Scientist: A loop tryptophan stands out at this site on our target, a bacterial MmcQ/YjbR family DNA-binding protein.

The target reads: MSFSGATEEVQWEDHLLFKVGGKIFVISALDNTAENMMSMKCDPEIFDELVESEGIVPAPYLAKAKWIAVKKNCRLKPAELKALIKTSYNLVFQKLPKRVKTEIQFPS

The starting minibinder reads: QNHLPVDRLEVVEKDGRAVLNTFAEGRVYEADVPKKALDAVRADVKKRPKMFAEMLGILIAQEEEQ

Co-folded model of the target and the binder:
């Protein structure tokens, strides 16, 4: 957990949910045989270009919200994947209620 | 965790395109299914329908909050 206020929990026995302020910013499959490795919220400005990449698709359940699904056959380098995860964290964090954001940044 | 109670999911063909319908609280939430995602979505809905209904209910509720 390298992001402020981020937590993780296992759900459905085989998925890891990464949350900030109680909201999901990454869903990760624990099973190495899963077709979709991770899902996360994407910067709307790069979404259309990014989903044209091999192994990256729109998350069809959240088309309006610009979530992507990343497969194991994607061409992302580790640093690029980390940047996408960071972007998802920031997008979800910015939508949190102000009091929740303050508590994460300045914990008592 | 807050979530929208999803009654069911279905993948249907509509006007030559695949659509995932999420039925929750008397409403239908439609999502286009791109061709490159269709096989994965069908497999998800068929193999673990209750899990994907719960996942969708959580994420839809999260995205509709201000």
């Amino acid at each position: 957990m390298s992001f402020s206020g981020a937590t993780e929990e296992v759900q459905w026995e085989d998925h890891l949910l990464f949350k900030v302020g109680g909201k999901i910013f990454v869903i990760s499959a624990l099973d190495n045989t899963a077709e979709n490795m991770m899902s996360m919220k994407c910067d709307p400005e790069i979404f259309d270009e990014l989903v044209e990449s091999e192994g990256i698709v729109p998350a069809p359940y959240l088309a309006k919200a610009k979530w992507i699904a990343v497969k194991k056959n994607c061409r992302l380098k580790p640093a690029e994947l980390k940047a996408l995860i960071k972007t998802s964290y920031n997008l979800v964090f910015q939508k949190l209620p102000k009091r929740v954001k303050t508590e994460i940044q300045f914990p008592s | 965790q807050n979530h929208l109670p999803v009654d069911r999911l279905e993948v249907v063909e509509k006007d030559g395109r695949a659509v995932l319908n999420t039925f929750a609280e008397g409403r239908v939430y439609e999502a286009d299914v791109p061709k490159k995602a269709l096989d994965a979505v069908r497999a998800d809905v068929k193999k673990r329908p209750k899990m994907f209904a719960e996942m969708l209910g959580i994420l839809i509720a999260q995205e509709e909050e201000q």

Colleague: Every structure and outcome here is computed, with nothing measured at the bench. The binder's second helix lies against the target's Trp12, Ile24 and Trp67, while its first helix meets the target's Pro60 and Tyr61.

Scientist: What does the swap p.Asp32Asn do in the binder's third strand?

Colleague: Computed binding hardly moves, so the starting sequence remains the working design. Asp32 only grazes the target's Pro60, and the neutral asparagine finds no lasting partner.

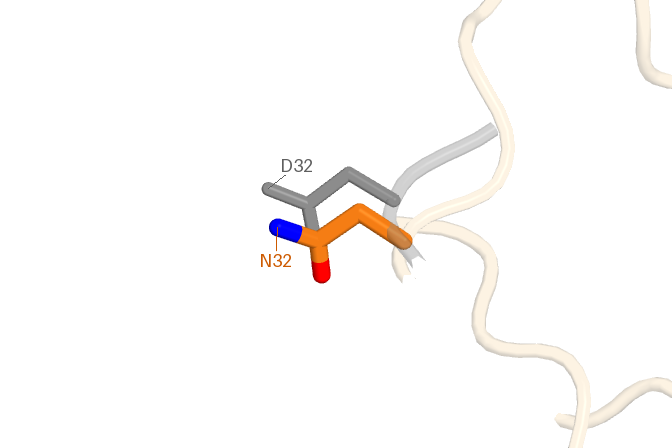
Close-up of p.Asp32Asn, old side chain gray and new orange, with target residues, otherwise blue, too distant to appear. Here and below, any dashes link polar atoms that lie close in one sampled model; the discussion ignores those that don't recur across predictions.

Scientist: And p.Gln62Ser, in the second helix?

Colleague: Predicted affinity is far lower. Gln62 rests against the target's Lys23 and hydrogen-bonds to its Ile24 backbone. Serine is probably too short to reach, and the variant has no reliable placement.

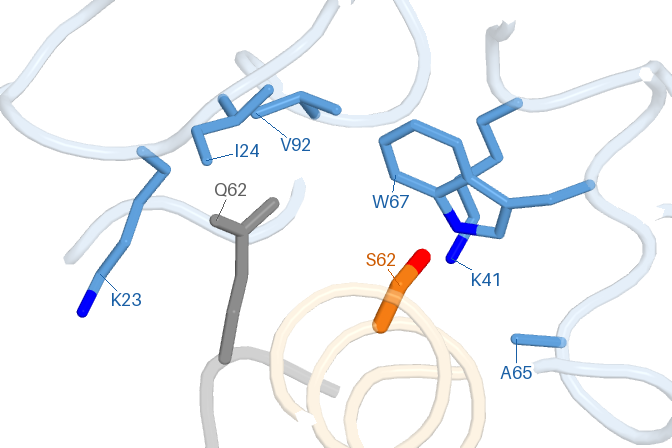
The p.Gln62Ser variant overlaid on the earlier pose, near target Lys23 and Ile24.

Scientist: What about p.Arg48His + p.Phe52Leu + p.Leu59Ile?

Colleague: That scores below the working design. The binder's loop residue Arg48 forms a salt bridge with target Asp14. In the second helix, Phe52 touches target Tyr61, and Leu59 meets target Ile24, Leu62 and Trp67. The new contacts are uncertain, and no single swap can be blamed.

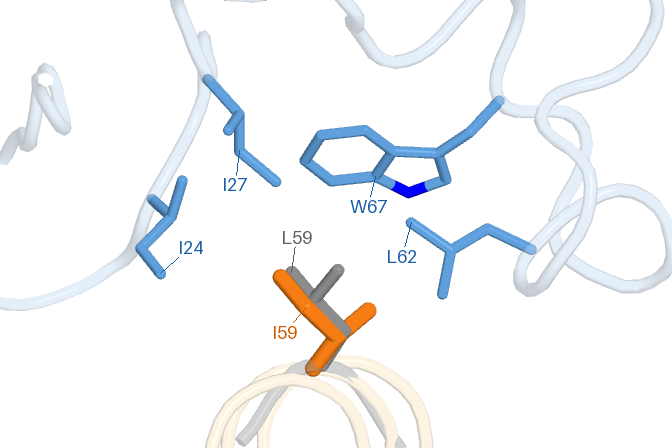
Close-up of p.Leu59Ile with target Ile24, Ile27, Leu62 and Trp67.

Scientist: How does p.Val41Pro fare in the first helix?

Colleague: Computed binding goes down sharply. Val41 sits against the target's Pro60 and Tyr61. Proline lacks the backbone hydrogen that a helix uses for bonding, so it may distort this segment, and no convincing complex emerges.

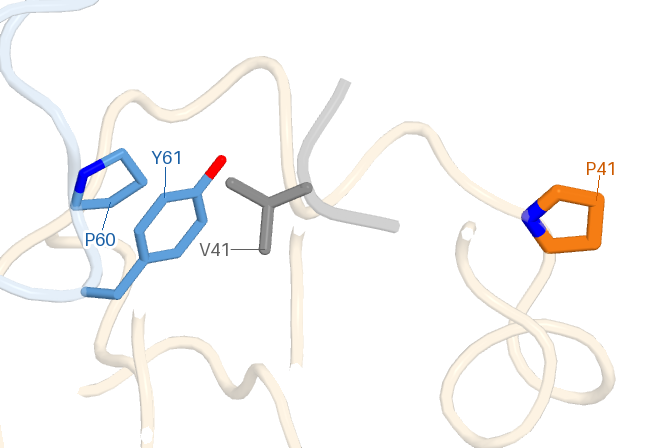
The p.Val41Pro variant overlaid on the earlier pose, beside target Pro60 and Tyr61.

Scientist: And p.Glu63Thr, in the second helix?

Colleague: It scores far below the working design. Glu63 pairs with the target's Lys41, hydrogen-bonds to its Trp67 and touches its Ala65. Short, uncharged threonine presumably cannot replace those links, though its placement is unresolved.

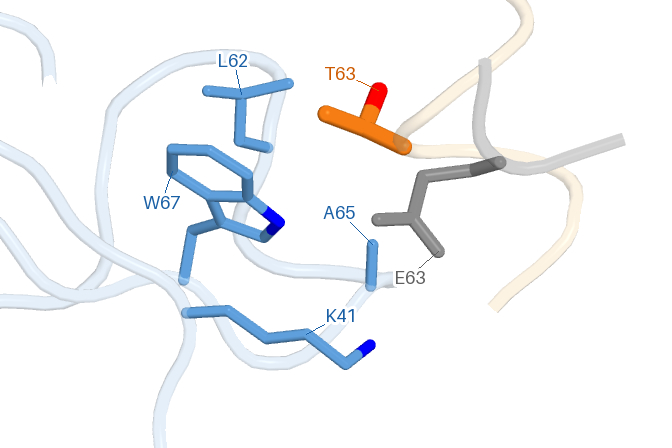
Close-up of p.Glu63Thr with target Lys41, Ala65 and Trp67.

Scientist: What happens with p.Leu56Ala, in the same helix?

Colleague: Predicted affinity is higher, and this becomes the working design. Leu56 presses on the target's Tyr61, which alanine only brushes. Meanwhile, binder Leu20, Ala37 and Met55 gain contacts with target Pro60, Val57 and Tyr61, respectively. The smaller side chain may let its neighbours settle differently.

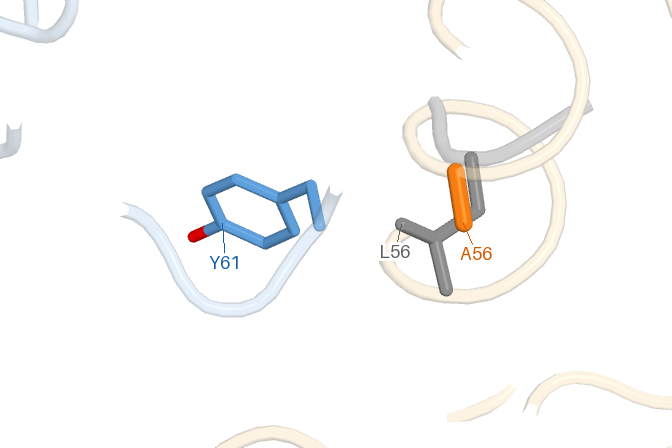
Close-up of p.Leu56Ala with target Tyr61.

Scientist: And p.Ala40Tyr, in the first helix?

Colleague: It scores about level and is not kept. Ala40 has no steady partner, whereas tyrosine reaches the target's Glu35 and Asn36. However, binder Leu20 loses target Pro60 and binder Glu63 loses target Leu62, perhaps cancelling the gain.

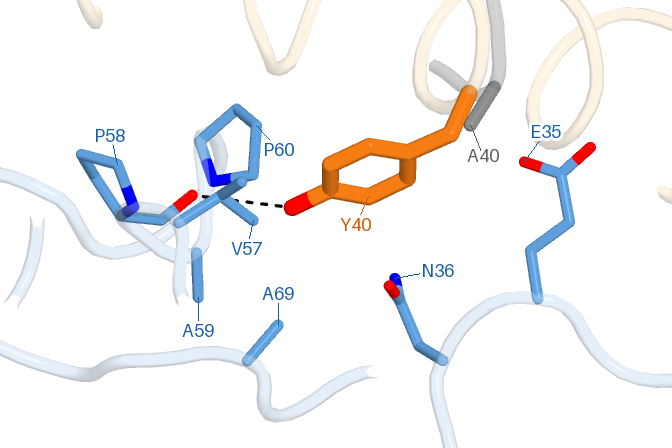
Close-up of p.Ala40Tyr with target residues including Glu35, Asn36 and Pro60.

Scientist: What of p.Met55Leu + p.Ala56Ile + p.Glu65Thr, all in the second helix?

Colleague: Predicted affinity is much the same, so the working design stands. Leu55 keeps the target's Trp12 and Ile27 but loses its Tyr61, which now meets binder Ile56 and hydrogen-bonds to binder Asp44. Thr65 gives up the salt bridge to target Lys23, and some packing elsewhere goes too. In this company, at least, position 56 tolerates bulk.

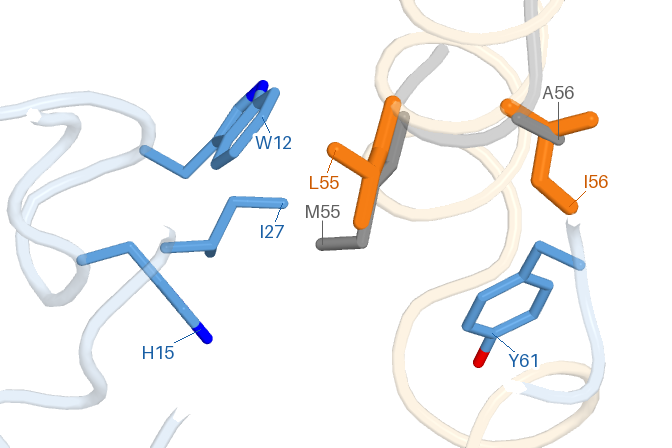
Close-up of p.Met55Leu + p.Ala56Ile with target Trp12, His15, Ile27 and Tyr61.

Scientist: And p.Pro34Tyr, in the loop before the first helix?

Colleague: Computed binding goes down steeply. Pro34 nestles against the target's Pro58, while the tyrosine variant cannot be placed with confidence. The compact, rigid ring may both fit that spot and shape the loop.

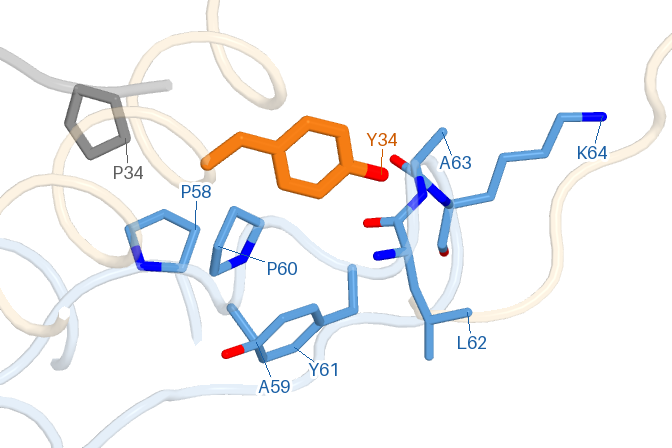
The p.Pro34Tyr variant overlaid on the earlier pose, beside target Pro58 through Lys64.

Scientist: What does p.Ala31Ser do in the third strand?

Colleague: Computed binding holds steady, and alanine stays. A contact with the target's Ala63 gives way to a hydrogen bond with its Pro60 backbone, apparently an even trade.

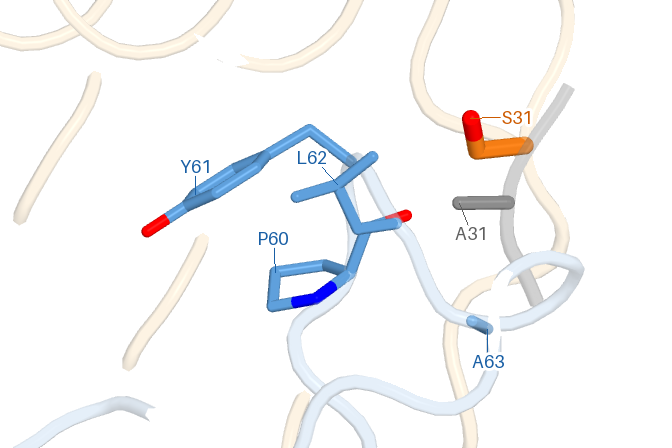
Close-up of p.Ala31Ser with target Pro60 through Ala63.

Scientist: How about p.Arg48His + p.Leu59Ile + p.Gln62Leu?

Colleague: Predicted affinity is much lower. Histidine is shorter than arginine and mostly neutral, a poor substitute opposite target Asp14. Leucine cannot make glutamine's side-chain hydrogen bond to target Ile24, and Ile59 reshapes a nonpolar contact. Any of these could contribute, since the geometry is unresolved.

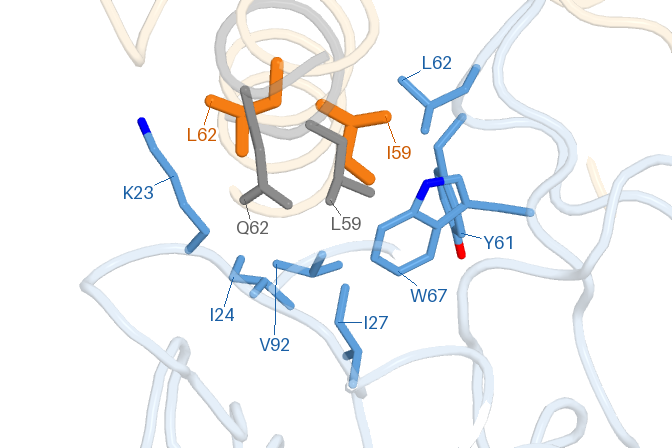
The p.Leu59Ile + p.Gln62Leu swaps overlaid on the earlier pose, near target Lys23, Ile24 and Trp67.

Scientist: And p.Ala37Met + p.Leu59Trp + p.Glu63Trp, across both helices?

Colleague: This scores far below the working design. Ala37 fits against target Val57, Leu59 fills the patch around target Ile24 and Trp67, and Glu63 pairs with target Lys41. Crowding and the lost charge are plausible causes, but there is no dependable structure to check.

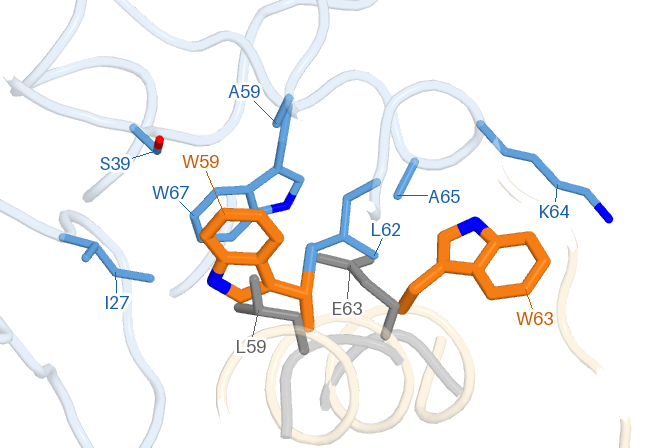
Close-up of p.Leu59Trp + p.Glu63Trp with target Ile27, Leu62, Ala65 and Trp67.

Scientist: What about p.Arg48Asn, between the helices?

Colleague: Computed binding goes down. Asparagine keeps neither the salt bridge to the target's Asp14 nor the hydrogen bond to its Trp12 backbone. This round isolates the position, suggesting that arginine's reach and charge matter.

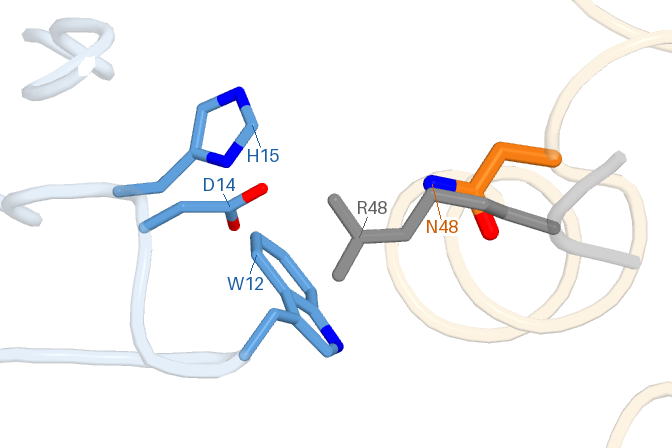
Close-up of p.Arg48Asn with target Trp12, Asp14 and His15.

Scientist: And p.Val41Leu, in the first helix?

Colleague: Predicted affinity is lower. Both side chains touch target Pro60, although binder Glu63 loses its contact with target Leu62. The local contacts don't explain the drop.

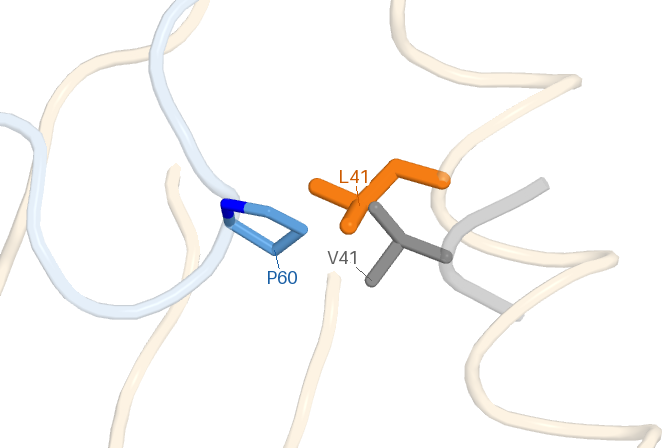
Close-up of p.Val41Leu with target Pro60.

Scientist: What comes of p.Glu54Asp + p.Leu59Ile + p.Glu64Gln, in the second helix?

Colleague: Computed binding goes up greatly, and all three enter the working design. Asp54 preserves glutamate's packing and hydrogen bond with target Trp12. Ile59 keeps the target's Ile24, Tyr61 and Trp67 but releases its Leu62, while position 64 has no stable partner either way.

Elsewhere, binder Ile58 gains target Trp12, binder Ala31 gains target Pro60, and binder Met55 trades target Ile27 for His15. The helix may sit more snugly, but no single swap earns the credit. Ile59 also appears in two losing combinations, so its company seems to matter.

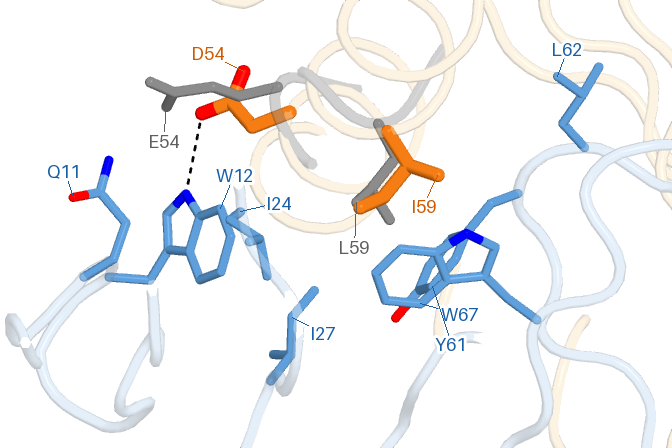
Close-up of p.Glu54Asp + p.Leu59Ile with target Trp12, Ile24, Tyr61 and Trp67.

Scientist: How does p.Asp32Asn + p.Asp44His + p.Ile58Glu compare?

Colleague: It scores far below the new working design. Asp32 only skims target Pro58 and Ala63, as first-helix Asp44 does target Asn36. Glu58 puts a charge where isoleucine covers target Trp12, which might be costly, but the variant's placement is uncertain.

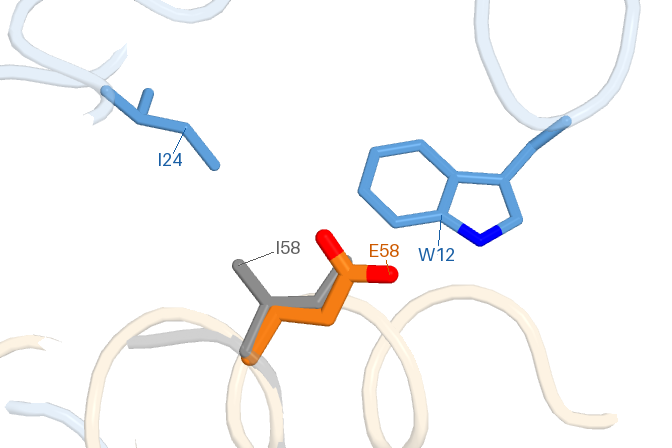
Close-up of p.Ile58Glu with target Trp12 and Ile24.

Scientist: And p.Asp32Asn + p.Phe52Leu + p.Ile58Glu?

Colleague: Predicted affinity is again far lower, with no trustworthy arrangement. Besides repeating two swaps, this removes the aromatic ring that Phe52 now lays against target Pro60. Their effects cannot be separated.

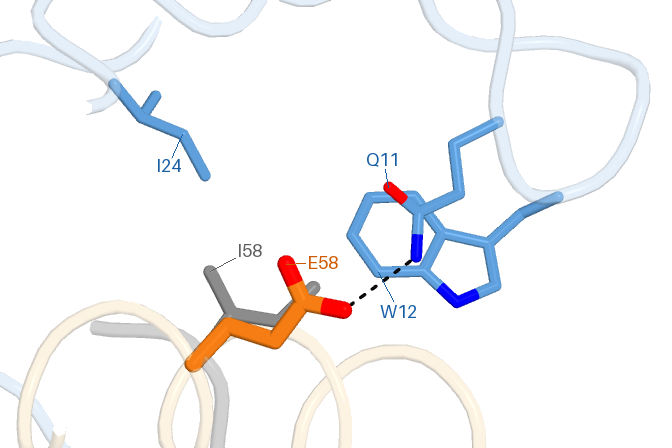
Close-up of p.Ile58Glu with target Gln11, Trp12 and Ile24.

Scientist: What about p.Asp32Asn + p.Val41Ala + p.Ile58Glu?

Colleague: Computed binding goes down heavily, and the complex is again unresolved. Val41 no longer has a steady target contact to lose, so suspicion falls on the recurring swaps.

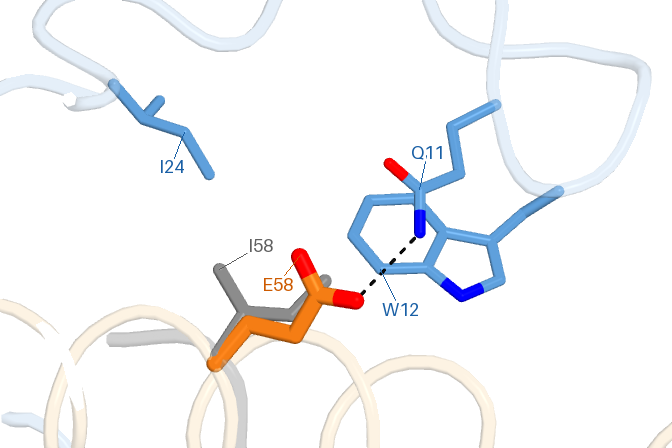
The p.Ile58Glu swap beside target Gln11, Trp12 and Ile24.

Scientist: And p.Asp32Asn alone, on this working design?

Colleague: It scores far below, so aspartate stays. The binder shifts, with Asn32 grazing the target's Asp48 instead of its Pro58 and Ala63. Despite some new packing, binder Glu30 loses its backbone hydrogen bond to target Ala63, and binder Leu20 and Tyr29 lose target Pro60 and Leu62. Why such a peripheral residue causes this is unclear. Still, a once-neutral swap could account for the previous three rounds, leaving the effect of p.Ile58Glu unknown.

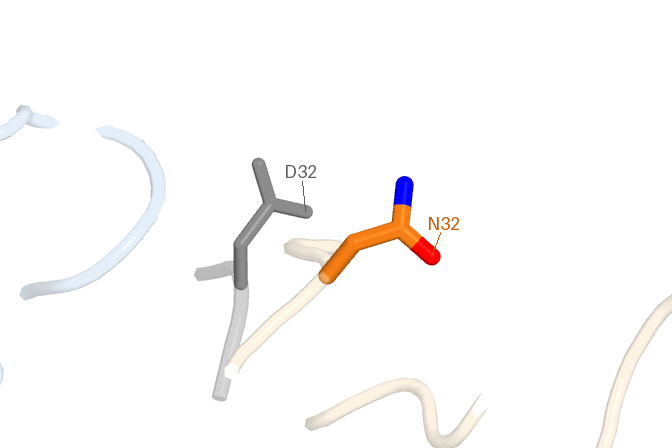
Close-up of p.Asp32Asn, with the old binder overlaid on the new pose and no target residue near enough to draw.

Scientist: Which design comes out best overall?

Colleague: The one carrying p.Glu54Asp + p.Leu56Ala + p.Leu59Ile + p.Glu64Gln. Its predicted affinity is far higher than the start's, and its interface is confidently modelled.

Its sequence is: QNHLPVDRLEVVEKDGRAVLNTFAEGRVYEADVPKKALDAVRADVKKRPKMFADMAGIIIAQEQEQ

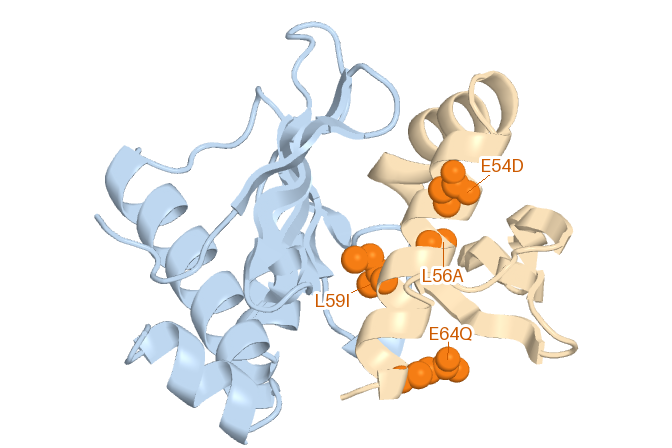
The whole final complex, target pale blue and binder pale orange, with side chains that differ from the start as orange spheres.

Scientist: So what does this target want from a binder?

Colleague: The predictions favor a nonpolar helix face flanked by long polar side chains. Binder Met51, Met55 and Ile58 surround target Trp12, with binder Asp54 adding a hydrogen bond, while binder Ile59 meets target Ile24, Tyr61 and Trp67. Single swaps support keeping Arg48 for target Asp14, Gln62 for the target's Ile24 backbone, and Glu63 for target Lys41 and Trp67.

Near the target's Pro58 to Tyr61 stretch, they favor the binder's compact Pro34, Val41 and Ala56. They disfavor shortening those long polar anchors, putting proline or leucine at 41, and enlarging 37, 59 and 63 together. They also favor keeping Asp32 in the best design, where a swap that is harmless in the starting sequence becomes costly.